The target is an RNA polymerase sigma-70 region 2 domain-containing protein from Myxococcota, possibly just one domain of it.

Target sequence: MAASTHLPRLVRRWVRPEPIDVSSSLGGAGPRAPSPAAGHLTSREGAAPDTAIGLDLDDVYREHFAFVWRSVKRLGVRDASLDDVVQEVFVIVHRRLAEFEGRSSIRTWLFGIALRVARDHKRGAARKDTDGSVDPDTLQAPAPSPSDSMEKAEAVRLLYAILDEMEDERREVFVMAELEQMAMPDIAGMLGLNVNTAYARLRAARQTFESALARRRAQDEWRLR

Starting minibinder sequence: MSVIEKFLLFVLELADRFGLSDREADRLVDELLEEFGGDDPERYAPAARRARRRFRLARRRRR

All structures and effects on binding described here come from computation, not from experiment.

Q: What does the binder change R43K mean for binding to the target?

A: Binding is predicted to be essentially unaltered, so the starting design remains the running best. R43, in the binder's third helix, forms a salt bridge with target E180 and rests against Q181, but also lies near the like-charged R107. Lysine keeps only the Q181 contact. Losing an attraction and a repulsion together may roughly cancel out.

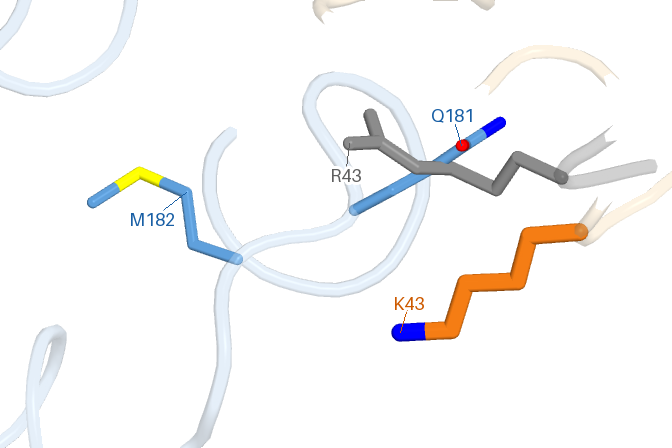
R43K near target Q181 and M182, with the old binder laid onto the new pose, the old side chain in gray, the new one in orange and target residues in blue. Throughout, dashed lines are the polar contacts of just the one model drawn; some don't hold up in repeat predictions, and the text doesn't count them.

Q: L28M: keep or toss, binding-wise?

A: Either would do, as predicted binding hardly moves, and the running best stays. In the second helix, L28 lies against target E151 and K152. Methionine holds on to E151 and trades K152 for A155, while binder E35 gains a hydrogen bond to target Y160. One flexible, greasy side chain seems to serve about as well as the other.

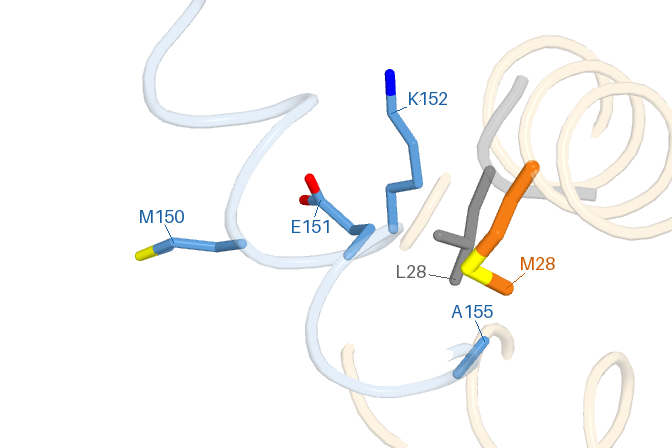
L28M with target M150, E151, K152 and A155.

Q: Is it true that F7L/F10M/E13S/R43Y would leave binding unaffected?

A: No, binding is predicted to drop sharply, and the variant is discarded. In the first helix, F7 sits among target L158, L159, F209 and L213, F10 meets L158, L213, R216 and R217, and E13 pairs with R217. The variant gives up both aromatic rings, that acid and the charge at position 43. It cannot be placed reliably on the target, so its new contacts are unknown, and no single change can be blamed.

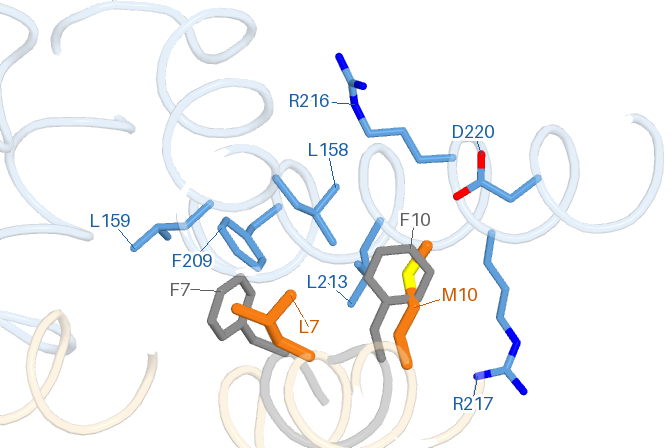
F10M and F7L with target L158, L159, F209, L213, R216, R217 and D220.

Q: How does F10L affect binding?

A: Predicted binding is reduced, and the change is dropped. Again the modelling finds no trustworthy placement. Phenylalanine spans target L158 and L213 and reaches R216 and R217, whose long side chains offer a surface for a flat ring. Leucine is hydrophobic too, but is probably too small to cover that patch.

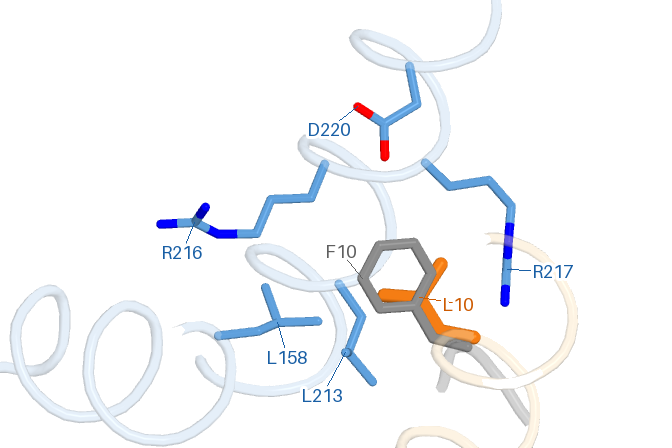
F10L with target L158, L213, R216, R217 and D220.

Q: Keep or toss L20K?

A: Keep; predicted binding improves, and this variant becomes the running best. L20, in the loop after the first helix, has no consistent contact with the target, whereas lysine reaches target M150. Its long stem can lie against methionine while its charge stays in water. That may help, though this contact does not persist in later models and is an uncertain explanation.

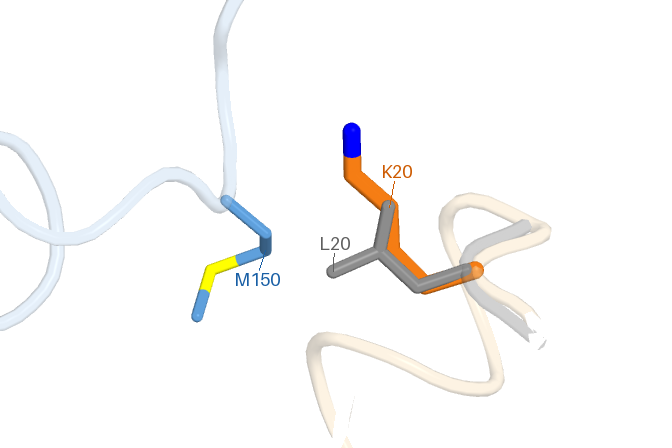
L20K with target M150.

Q: Would L32Y leave binding as it is?

A: No, binding is expected to fall, so L32 stays. This second-helix leucine nestles against target A155, while tyrosine contacts L159 instead. The larger ring, with its polar tip, probably fits poorly in the close space opposite the alanine.

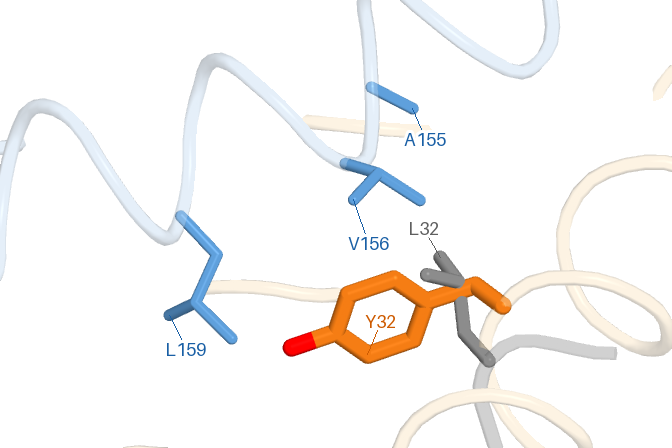
L32Y with target A155, V156 and L159.

Q: What is the binding consequence of R43H?

A: Predicted binding is about the same, and the running best is unchanged. In the current model, R43 simply leans on target Q181. Histidine preserves that contact and adds a hydrogen bond to it, and binder E35 comes to touch target K152. These additions bring no evident benefit, perhaps because exposed polar groups are already well satisfied by water.

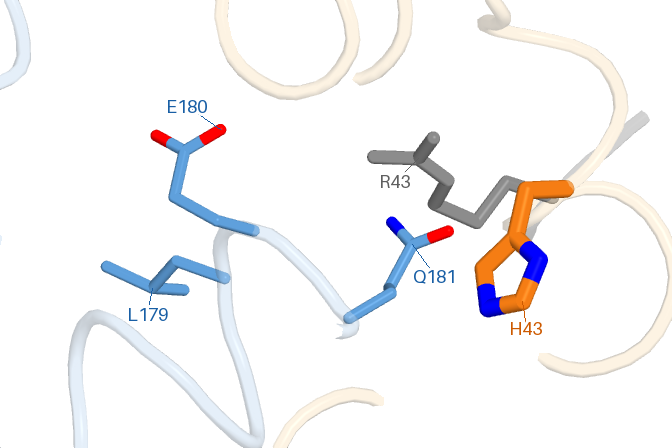
R43H with target L179, E180 and Q181.

Q: F36L: keep or toss?

A: Keep; predicted binding improves greatly, and the running best now carries L20K/F36L. Both side chains at this second-helix position touch target L159, so the visible differences lie elsewhere. Binder F18 now meets target L224, binder E35 settles against target Y160, and binder D39 forms a salt bridge with target R70. The smaller leucine plausibly lets the binder seat more closely, bringing other residues within reach.

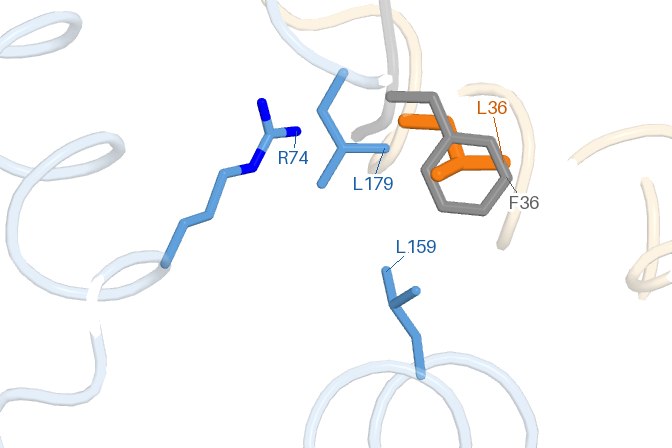
F36L with target R74, L159 and L179.

Q: Is it true that E35D would make no difference to binding?

A: No, a large drop is predicted, and E35 is retained. From the second helix, this glutamate lies along target V156 and Y160 and hydrogen bonds to Y160, while its backbone bonds to target R74. Aspartate keeps the R74 and V156 contacts but loses Y160 entirely. The charge is the same, so the likely trouble is that a chain one carbon shorter cannot reach the tyrosine.

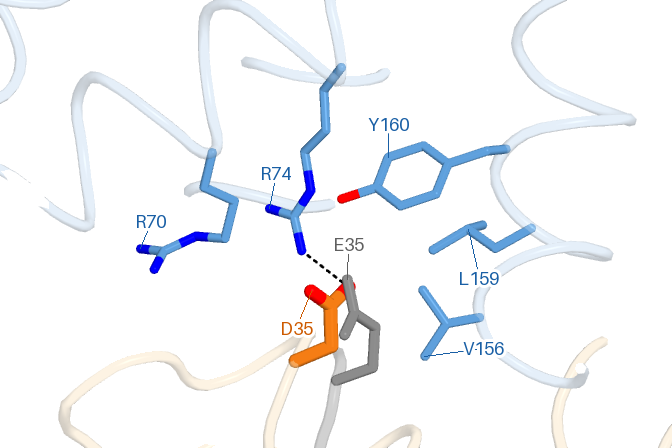
E35D with target R70, R74, V156, L159 and Y160.

Q: What does R43H do to binding now that the binder carries L36?

A: Modelled binding is reduced, so arginine stays. Both residues touch target Q181, and histidine lacks the hydrogen bond it made earlier. The contacts do not clearly explain the loss, but the result shows that a change tolerated in one design can be costly in a close relative.

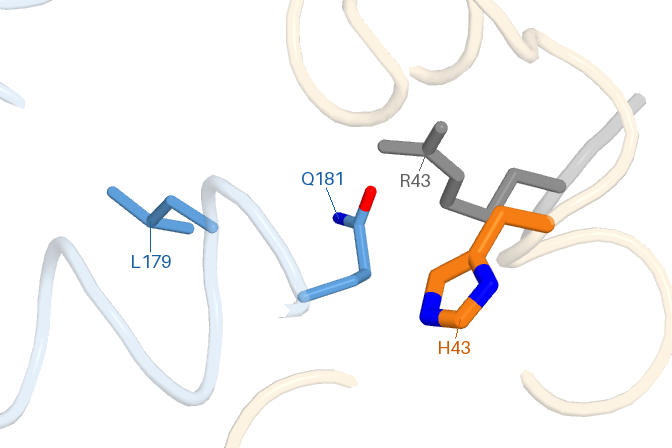
R43H with target L179 and Q181.

Q: V3I: keep or toss, as far as binding goes?

A: Either; binding is predicted to be much the same, and the running best keeps valine. Near the start of the first helix, V3 touches target F174, R206, F209 and E210. The slightly larger isoleucine exchanges R206 for E178, while binder L36 loses touch with target L159. The site appears to accept either branched hydrophobic residue.

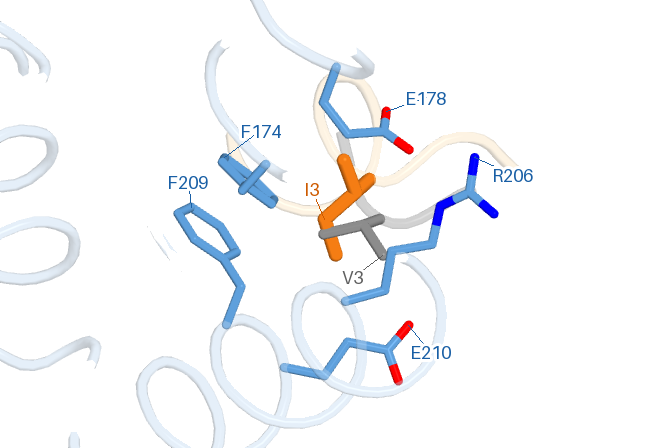
V3I with target F174, E178, R206, F209 and E210.

Q: Would binding be unaffected by R17W?

A: No, it is predicted to weaken, and the change is set aside. R17, late in the first helix, paired with target D220 in the starting design and now forms a salt bridge with E221. Tryptophan lies against target R223 and L224 instead. Its broad ring apparently does not make up for losing a positive charge beside these acids.

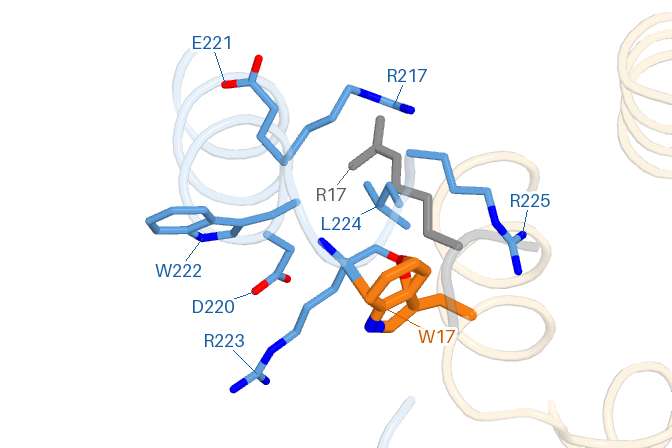
R17W with target R217, D220, E221, W222, R223, L224 and R225.

Q: How does binding respond to E35M?

A: Predicted binding is greatly reduced, so the glutamate remains. Methionine preserves the V156 contact and the backbone bond to R74, but loses target Y160. Binder Y44 gains contact with target L179, while binder F7, L32 and L36 slip away from target I162, V156 and L159, respectively. Length without a good hydrogen-bonding tip seems insufficient here.

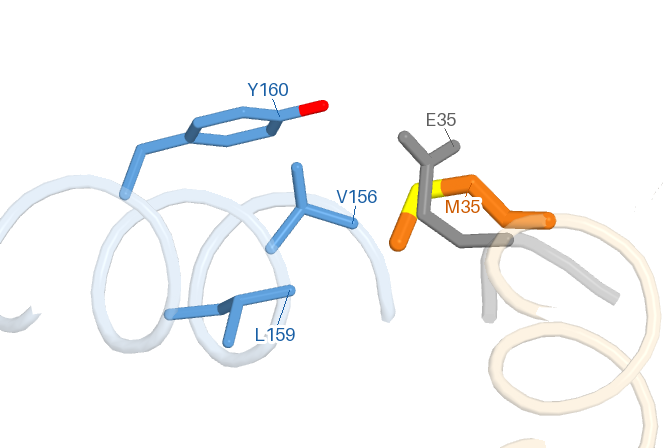
E35M with target V156, L159 and Y160.

Q: Binding-wise, keep or toss E35V?

A: Toss; predicted binding worsens, and the running best stands. Valine touches only target V156, losing both Y160 and the backbone bond to R74. The contacts do not explain why this costs less than aspartate or methionine. All three replacements lose Y160, however, which suggests that engaging this tyrosine is the glutamate's main contribution.

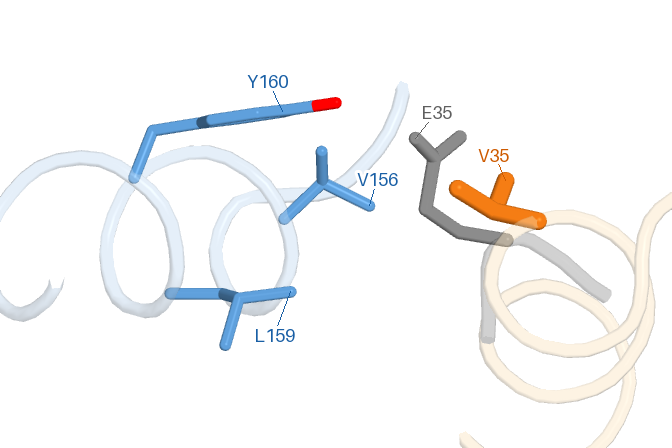
E35V with target V156, L159 and Y160.

Q: Is it true that V3I/F18R/K20L/Y44F would leave binding unaffected?

A: No, binding is predicted to rise, and this variant becomes the running best. I3 again reaches target E178 in place of R206. At the end of the first helix, R18 gives up the phenylalanine's contact with target L224 for salt bridges to E154 and D220, and neighbouring R17 pairs with D220 again. Position 20 returns to leucine, with no consistent target contact before or after. In the third helix, Y44 hydrogen bonds to target Q181 and the backbone of E178, whereas F44, lacking the hydroxyl, rests against L179 and Q181.

The new charge pairs are a plausible source of the gain, but the changes arrive together and none can be credited individually. V3I alone made little difference.

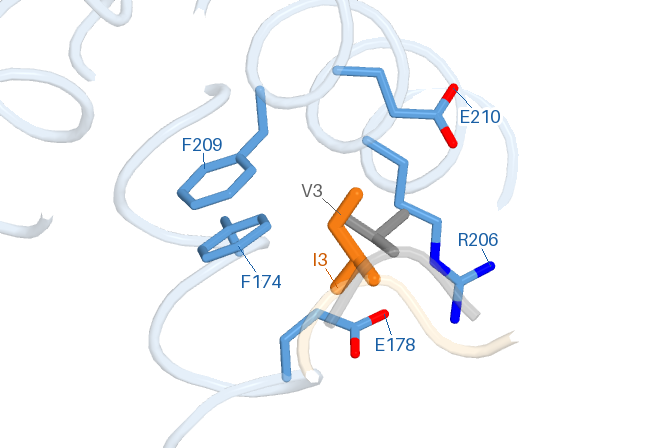
V3I with target F174, E178, R206, F209 and E210.

The best design overall carries V3I/F18R/F36L/Y44F relative to the start. It is predicted to bind far better, and its interface is modelled with confidence.

Final sequence: MSIIEKFLLFVLELADRRGLSDREADRLVDELLEELGGDDPERFAPAARRARRRFRLARRRRR

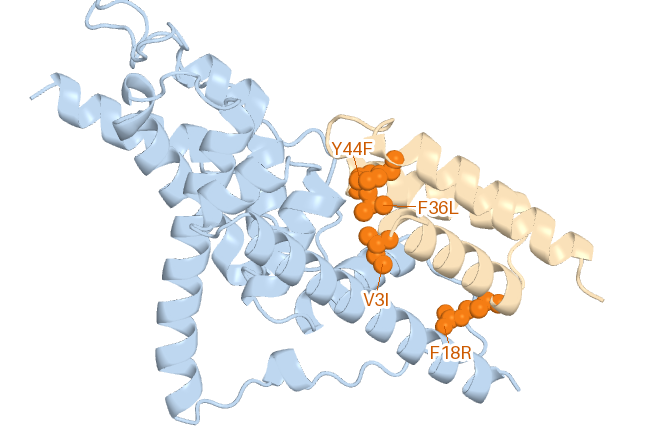
The whole final complex, with the target in pale blue, the binder in pale orange and side chains that differ from the start as orange spheres.

Q: What does this target want from a binder?

A: The predictions favor a hydrophobic first-helix face against target L158, L159, F209 and L213, with valine or isoleucine at binder position 3 and phenylalanine at 7 and 10, although only F10 is tested alone. On the second helix, they favor leucine at 32 and 36, facing target A155, V156 and L159, and glutamate at 35 to reach target Y160.

Around this core, the best model matches charges. Binder K6 pairs with target E210, E13 with R217, R17 and R18 with the acidic patch around D220, and D39 with R70 and R107. Binder R43 and F44 cover target L179 to Q181.

The predictions argue against leucine at 10, tryptophan at 17, the bulkier aromatics tried at 32 and 36, replacements at 35 that lose target Y160, and histidine at 43 once L36 is in place.